Side-chain recognition between an antibody Fv and an ABM domain-containing protein

The target was an ABM domain-containing protein from Acetobacteraceae.

Target sequence: MFIAMNRFKVRPDSEDMFLARWLDREVSLCGVPGFVAIRFMKGDVYETYILYASETTWVSREAFDDWKQSDVFRTAHRTAGQGEMLTIERRESNGFEVLKTVSALS

Starting Fv: VH: QVQLQESGPGLVKPSQTLSLTCSFSGFSSSTSGLNGGWIRQPSGKGLEWLAHIDSLDRKKYNPSLKSRLTISKDTSKNQVSLKITSVTAADTAVYFCAHINFAFGKLDYWGQGTLVTVSS VL: DIQMTQSTSSLSASVGDRVTITCRASQSIFNYLNWYQQKPGKAVKLLIYYADELESGVPSRFSGSGSGTDYTLTISSLQQEDFATYFCQQGYTIEFTFGQGTKLEIK

Backbone model:
Amino acid sequence: MFIAMNRFKVRPDSEDMFLARWLDREVSLCGVPGFVAIRFMKGDVYETYILYASETTWVSREAFDDWKQSDVFRTAHRTAGQGEMLTIERRESNGFEVLKTVSALS
Amino acid sequence: QVQLQESGPGLVKPSQTLSLTCSFSGFSSSTSGLNGGWIRQPSGKGLEWLAHIDSLDRKKYNPSLKSRLTISKDTSKNQVSLKITSVTAADTAVYFCAHINFAFGKLDYWGQGTLVTVSS
Amino acid sequence: DIQMTQSTSSLSASVGDRVTITCRASQSIFNYLNWYQQKPGKAVKLLIYYADELESGVPSRFSGSGSGTDYTLTISSLQQEDFATYFCQQGYTIEFTFGQGTKLEIK
């Protein structure tokens, strides 16, 4: 299992536009091979930015890499360079292999 | 397939409130929430954006009309509604609703429009 | 607010003609430019989004181009059903604005 994370330091005066564009873009992941789930999250509010993050869960790094090279990814992220005008710096992107999961039993 | 249909009164007297409803059908479970907006067109004139509401219920209004507009949605009925208070003859127009994809700022599906006339 | 200008209010053409409609923004809109077709009594139809992307189900004779402030809709071989009014719209800001429209009439 592989998790890809993006972190965004959104300018306070651009939050509405950032959210509007983001929420419609991420819906395109439905039906992508090996895609498991996405969480889009609002973090803490700071003086010069508001922290947002996306977390996508994949069955494997290979599934994530295949998606990043697909036409689906290219179309969904065509506006990604324009998104940098809404943040104080370039987004931070990191990938993680899941080594252990502990779940609450109900 | 997605289809939108406007519903409105046709005729409204000056100073009253105009109420419009847009019903969405063909909406898939994989589509983001009801992203809807309202646009109007006076006879022989251009299109004027009025308001929109996103999947988080955030509302935006045309600044020139902001004090008179209220947009809302009912997700359980797949409906987006607009109210315009204190109408005058200047509010006579065809009113359209549209679905919005905010990733591109595009109005990808429109209703056929409903004529509203403000007259005594 | 961003003003959208379509300098030609009407245009006469014949079936088979190549038609070009222009749209100018009062500032750079970074390709957030969409084109619509309006016919009386029908729902408005999205043709082109993000300056040059063809909407699904739209005939390939429609194409878009441009960047910055200057954008163009092209119909490569005009058909009978293409006589309509065409609007550009900027989606760059949260507060959308439209061009005045260009009416395409049969010659």

All structures and changes in binding described here were predicted by calculation, and none was measured.

The first trial combined HC Phe102Tyr/LC Tyr50Arg (HC and LC mark the antibody's heavy and light chains, each numbered sequentially; unmarked residues are the target's). HC Phe102, in CDR-H3, lay against Ala20 and Asp24 and hydrogen-bonded to Asp24 through its backbone, while LC Tyr50, in CDR-L2, rested on Arg78 and Thr79. The pair was disfavored by the calculation, and the starting design remained the baseline. No reliable pose emerged, though an added hydroxyl or a positive charge near Arg78 could have been responsible.

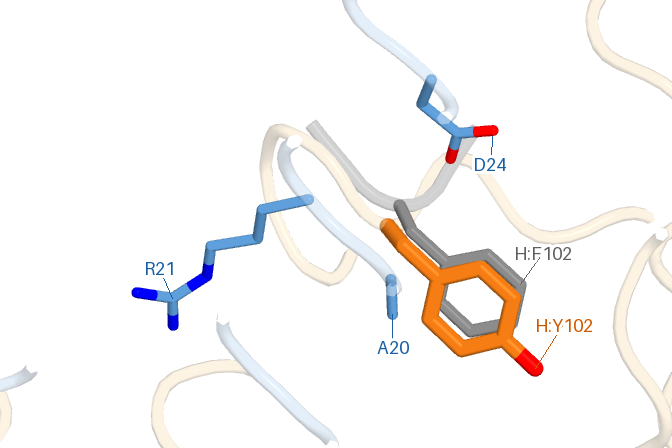
HC Phe102Tyr beside Ala20, Arg21 and Asp24, with the old side chain gray, the new one orange and the target's residues blue. The close-ups each come from a single predicted structure, whose polar contacts are dashed; the text follows the consensus of the predictions, so the two can differ.

HC Phe102Gln changed the same contact with Ala20 and Asp24 on its own. The predicted effect was strongly negative. The complex could not be modelled with confidence, but a flexible amide was probably a poor substitute for a flat, nonpolar ring against the target helix.

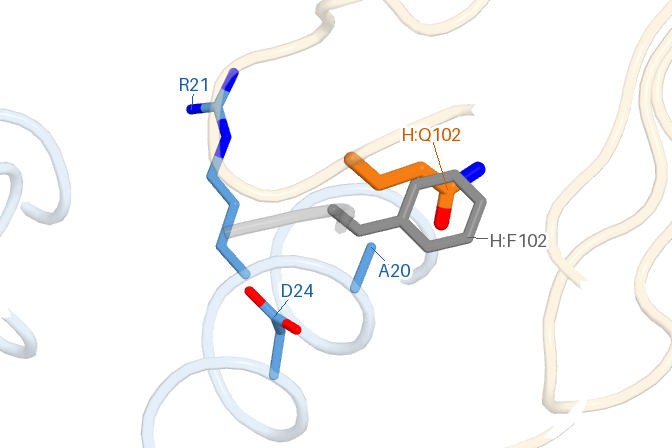
HC Phe102Gln with target Ala20, Arg21 and Asp24.

HC Arg58Tyr, in CDR-H2, replaced an arginine that formed a salt bridge with Asp16, hydrogen-bonded to its backbone, and lay against Asp16 and Leu19. The calculation strongly disfavored it. No dependable structure resulted; a rigid, neutral ring presumably could not replace a cation beside the carboxylate.

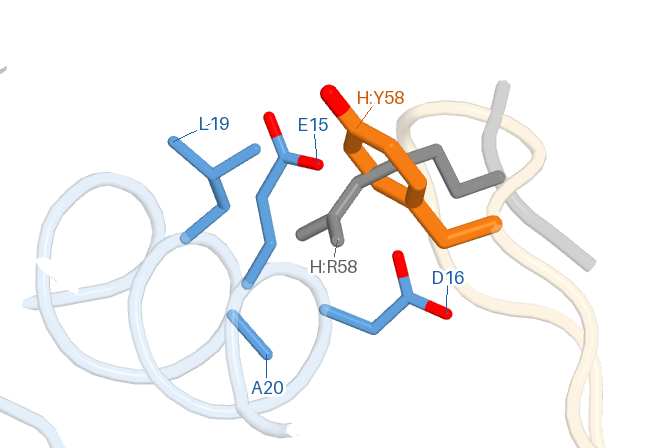
HC Arg58Tyr with target Glu15, Asp16, Leu19 and Ala20.

HC Arg58Lys exchanged that same partner of Asp16 and Leu19 for lysine. The predicted effect was positive, and the variant became the baseline. Lysine kept the salt bridge but gave up the hydrogen bond and the packing. Charge thus seemed to be the main requirement, although the contacts did not explain the gain.

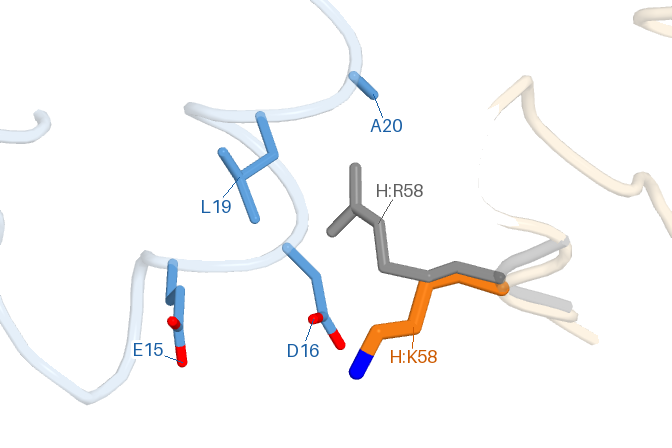
HC Arg58Lys with target Glu15, Asp16, Leu19 and Ala20.

Next came HC Ala103Leu/LC Phe30Asn. The alanine, in CDR-H3, sat against Asp24 and Arg25, and the phenylalanine, in CDR-L1, touched Met85. The pair was strongly disfavored. Its binding geometry was uncertain. Leucine may have been too large for the alanine's place against the helix, but neither mutation was tested alone.

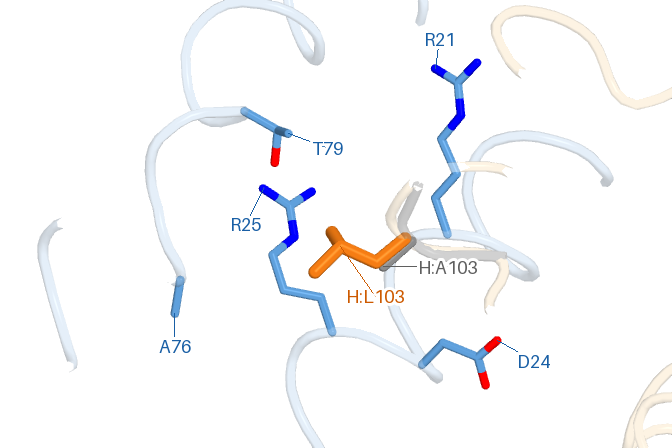
HC Ala103Leu, overlaid on the earlier design's pose, with target Arg21, Asp24, Arg25, Ala76 and Thr79.

LC Tyr32Asn/LC Asp52Pro altered a CDR-L1 tyrosine that lay against Arg21 and Gln82 and a CDR-L2 aspartate that paired with Arg78. The predicted effect was large and negative. The new contacts could not be assigned reliably. Loss of the aromatic surface, loss of the salt bridge or strain from proline could each have contributed.

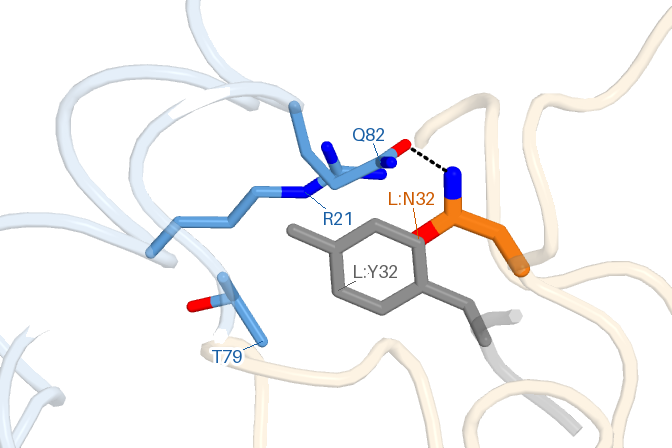
LC Tyr32Asn with target Arg21, Thr79 and Gln82.

In HC Lys58Arg/LC Ile94Leu, the outgoing lysine was paired with Asp16, while the CDR-L3 isoleucine only grazed Asp16 and Met17. The calculation favored the combination, which became the baseline. Arginine regained its earlier contacts, leucine settled against Asp16 and Met17, and the backbone of HC Phe102 gained a hydrogen bond to Arg21. This design differed from the start only by LC Ile94Leu, so its advantage over the start belonged to leucine, whose branch farther from the backbone probably fitted the helix better.

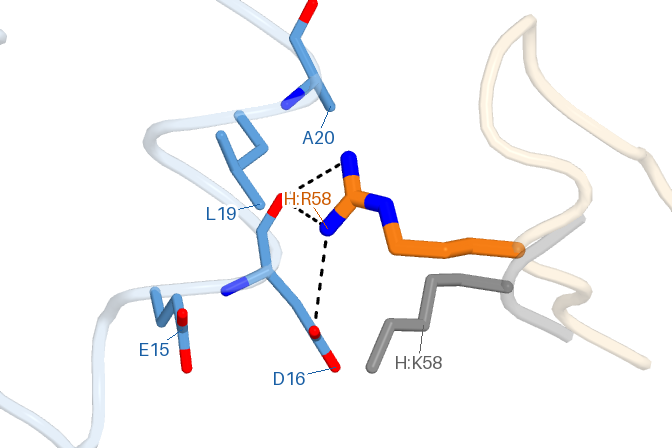
HC Lys58Arg with target Glu15, Asp16, Leu19 and Ala20.

The following trial joined HC Ser55Gln/LC Phe30Asn/LC Tyr50Pro. The CDR-H2 serine scarcely reached Leu23, the phenylalanine now touched Gln82, and the tyrosine lay on Arg78 and Thr79 with a hydrogen bond to the Arg78 backbone. The predicted effect was positive, and all three mutations entered the baseline. Glutamine lay against Leu23 and hydrogen-bonded to Asp24, asparagine only brushed Gln82, and proline kept the packing without the hydrogen bond. LC Tyr32 gained hydrogen bonds to Thr79, HC Phe104 shifted from Thr79 to Ala76, and HC Phe102 lost its packing against Asp24. The longer reach of glutamine may have helped, but the credit could not be divided.

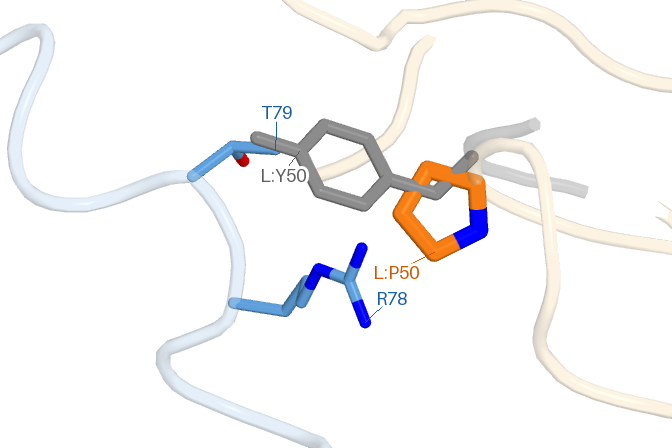
LC Tyr50Pro with target Arg78 and Thr79.

HC Arg58Tyr/HC Ala103Lys replaced the arginine at Asp16 and Leu19 together with the alanine at Asp24 and Arg25. This was strongly disfavored by the calculation. No trustworthy pose was obtained. The tyrosine had already been costly alone, and lysine might have added crowding or repulsion near Arg25.

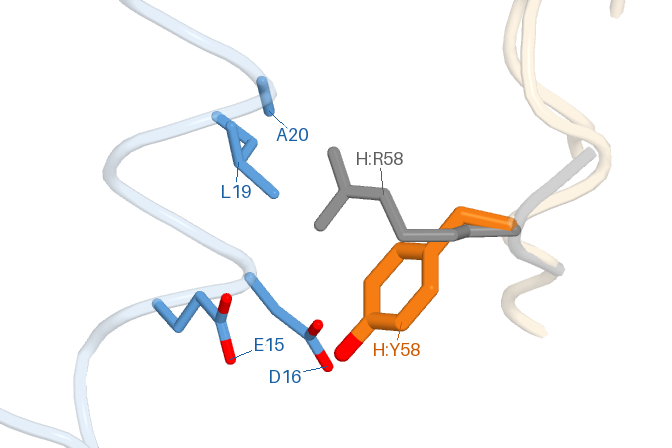
HC Arg58Tyr, overlaid on the earlier design's pose, with target Glu15, Asp16, Leu19 and Ala20.

HC Asn101Gln lengthened a CDR-H3 side chain that rested on Asp24 and hydrogen-bonded to its backbone. The predicted effect was negative. Glutamine lost the bond and made only marginal contact, suggesting that the extra methylene carried the amide out of position.

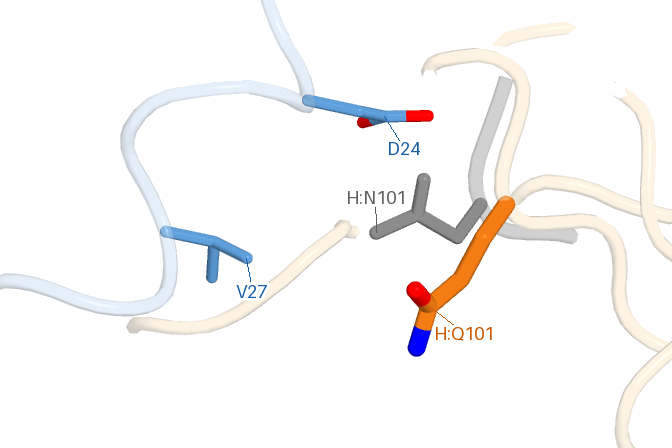
HC Asn101Gln with target Asp24 and Val27.

LC Pro50Tyr/LC Glu53Ser changed CDR-L2, where proline lay on Arg78 and Thr79 and glutamate formed salt bridges with Arg74 and Arg78. The predicted effect was about neutral, and the baseline was kept. Tyrosine covered the same residues, and serine hydrogen-bonded to Arg78. HC Phe104 moved from Ala76 back to Thr79, HC Ala103 left Arg25, and LC Tyr32 lost its bond to the Thr79 backbone. Either the glutamate's salt bridges mattered little or the two mutations offset each other.

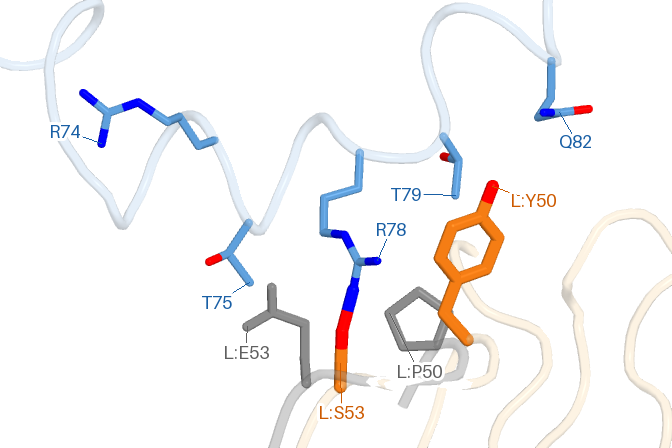
LC Pro50Tyr/LC Glu53Ser with target Arg74, Thr75, Arg78, Thr79 and Gln82.

HC Leu56Glu replaced a CDR-H2 leucine that lay against Leu23. The calculation disfavored it by a wide margin. Glutamate hardly reached Leu23. Although HC Ala103 gained contact with Arg21, HC Arg58 lost its packing and hydrogen bond at Asp16, and LC Gly91 lost its backbone bond to Arg21. A charge at this hydrophobic contact seemed to unsettle other parts of the interface.

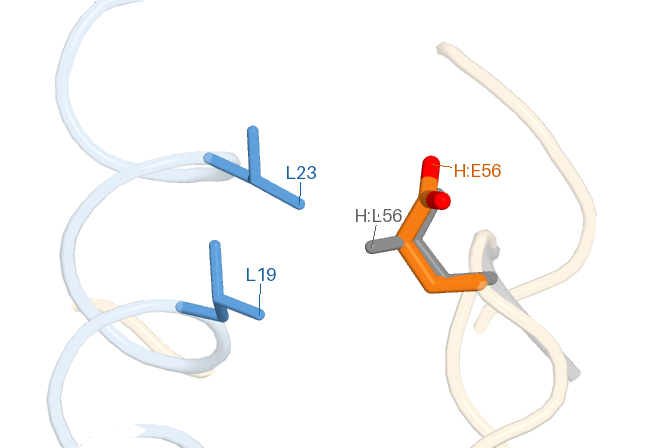
HC Leu56Glu with target Leu19 and Leu23.

HC Phe104Trp/HC Gly105Asp altered neighbors in CDR-H3, the first resting on Ala76 and the second just reaching Arg21. The predicted effect was strongly negative. The variant could not be placed with confidence. Both mutations added bulk, for which the loop may have had no room, whatever attraction aspartate offered to Arg21.

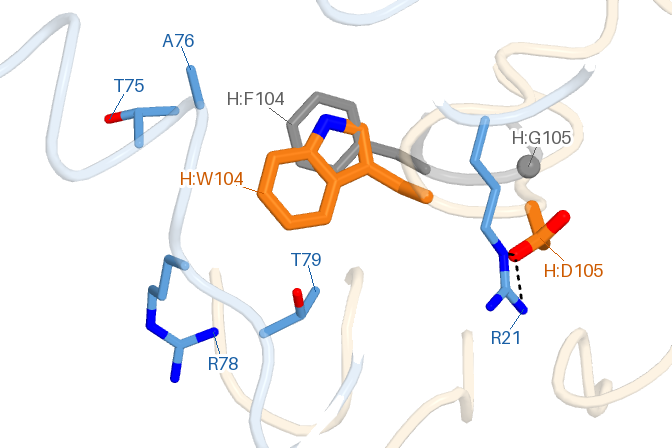
HC Phe104Trp/HC Gly105Asp with target Arg21, Thr75, Ala76, Arg78 and Thr79.

HC Lys60His replaced a CDR-H2 lysine that formed a salt bridge with Asp16. The calculation showed no clear preference, so lysine stayed. Histidine lay against Asp16 without the ion pair, which was perhaps dispensable because HC Arg58 already met that charge.

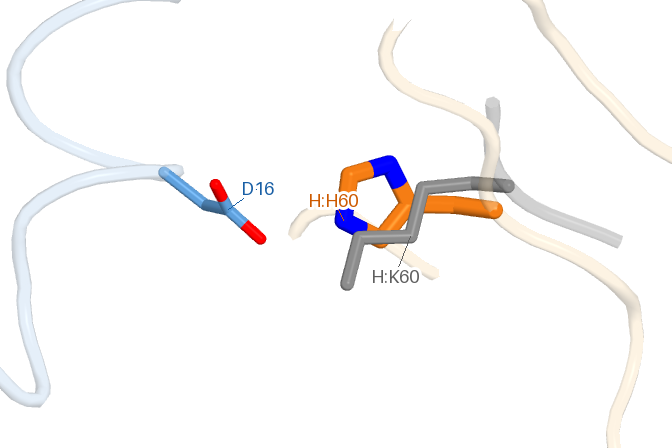
HC Lys60His with target Asp16.

HC Gly105Trp/LC Thr93Asp changed two residues in light contact with the target, the glycine at Arg21 and the CDR-L3 threonine at Met17 and Arg21. The pair was strongly disfavored. With no reliable structure, crowding by the indole was a plausible cause, though the aspartate could not be excluded.

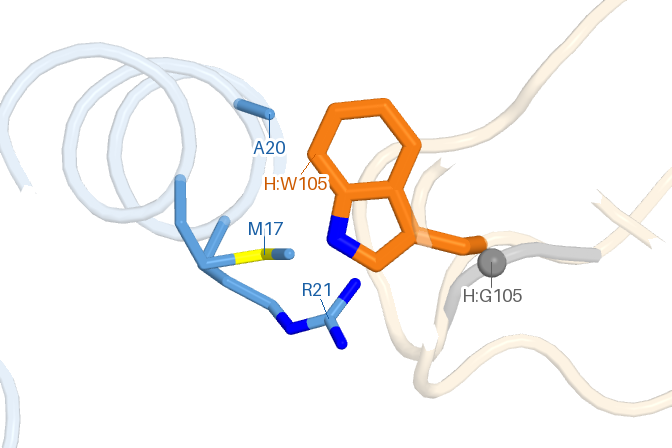
HC Gly105Trp, overlaid on the earlier design's pose, with target Met17, Ala20 and Arg21.

HC Gly105Thr changed the glycine near Arg21 alone. Its predicted effect was large and negative. Threonine likewise only grazed Arg21, while HC Phe102 lost its backbone bond to Arg21, HC Phe104 left Ala76, and LC Pro50 left Thr79. Glycine probably allowed a loop shape or close fit that side chains disturbed, consistent with the aspartate and tryptophan variants.

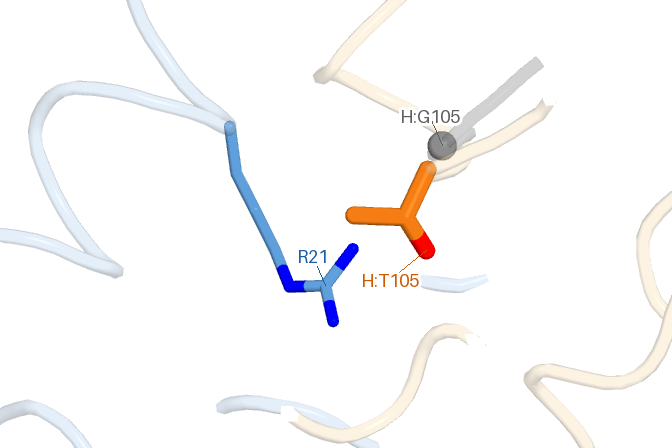
HC Gly105Thr with target Arg21.

HC Leu56Met/HC Asn101Tyr/LC Thr93Leu replaced the leucine on Leu23, the asparagine bonded to the Asp24 backbone, and the threonine near Met17 and Arg21. The calculation disfavored the set, and the baseline stood. Methionine still lay on Leu23, tyrosine touched Asp24 without the hydrogen bond, and the new leucine brushed Met17. HC Ser32 gained contact with Asp24, but HC Ala103 lost it, and HC Phe102 lost its backbone bond to Arg21. The missing asparagine bond echoed HC Asn101Gln and may have contributed, although no mutation was isolated.

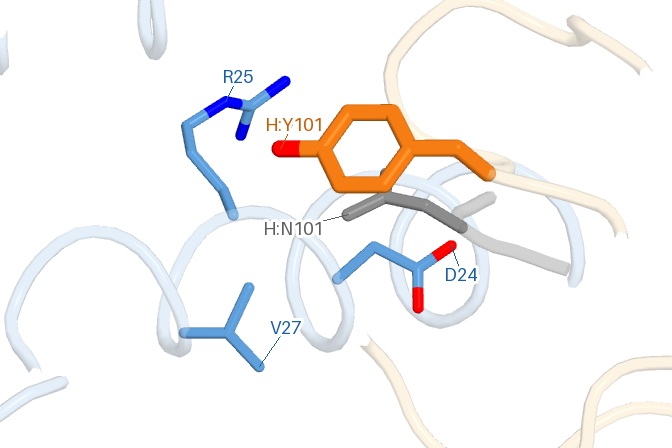
HC Asn101Tyr with target Asp24, Arg25 and Val27.

The best design of the series carried HC Ser55Gln/LC Phe30Asn/LC Tyr50Pro/LC Ile94Leu. The calculation strongly favored it over the start and modelled its interface with confidence.

Final Fv: VH: QVQLQESGPGLVKPSQTLSLTCSFSGFSSSTSGLNGGWIRQPSGKGLEWLAHIDQLDRKKYNPSLKSRLTISKDTSKNQVSLKITSVTAADTAVYFCAHINFAFGKLDYWGQGTLVTVSS VL: DIQMTQSTSSLSASVGDRVTITCRASQSINNYLNWYQQKPGKAVKLLIYPADELESGVPSRFSGSGSGTDYTLTISSLQQEDFATYFCQQGYTLEFTFGQGTKLEIK

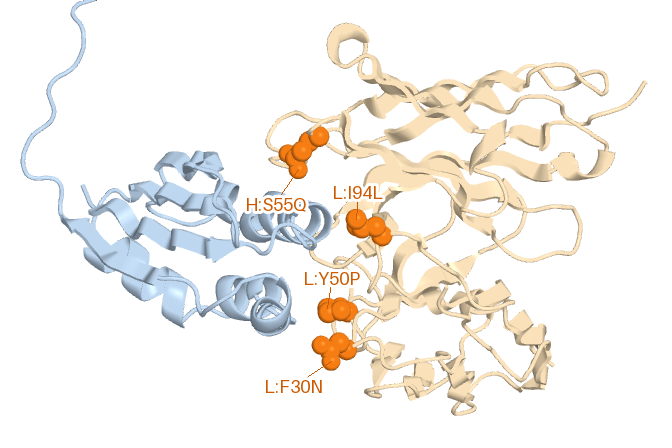
The whole final complex, with the target pale blue, the binder pale orange and the side chains that differ from the start as orange spheres.

Overall, the predictions favored a binder closely fitted to the helical surface from Asp16 to Arg25. Asp16 called for a cation at HC position 58, either arginine or lysine, whereas HC Lys60 could give way to histidine. Nonpolar side chains suited the nearby surface: LC Leu94 at Met17, HC Phe102 at Ala20 and HC Leu56 at Leu23. Asp24 took hydrogen bonds from the amides of HC Asn35, HC Gln55 and HC Asn101, the last being sensitive to length. Arg21 was held by LC Tyr32 and the backbones of HC Phe102, LC Gly91 and LC Tyr92. On the adjoining patch, HC Phe104 met Ala76, LC Pro50 covered Arg78 and Thr79, and LC Asp52 and LC Glu53 paired with Arg78, although tyrosine and serine together were tolerated at LC positions 50 and 53.

The clearest things to avoid, by prediction, were tyrosine at HC position 58, glutamate at HC position 56, a polar substitute for HC Phe102, a longer amide at HC position 101 and added bulk at HC Gly105. Enlarging HC Ala103 or HC Phe104 and replacing LC Tyr32 or LC Asp52 also appeared unfavorable, but that evidence came only from combined mutations.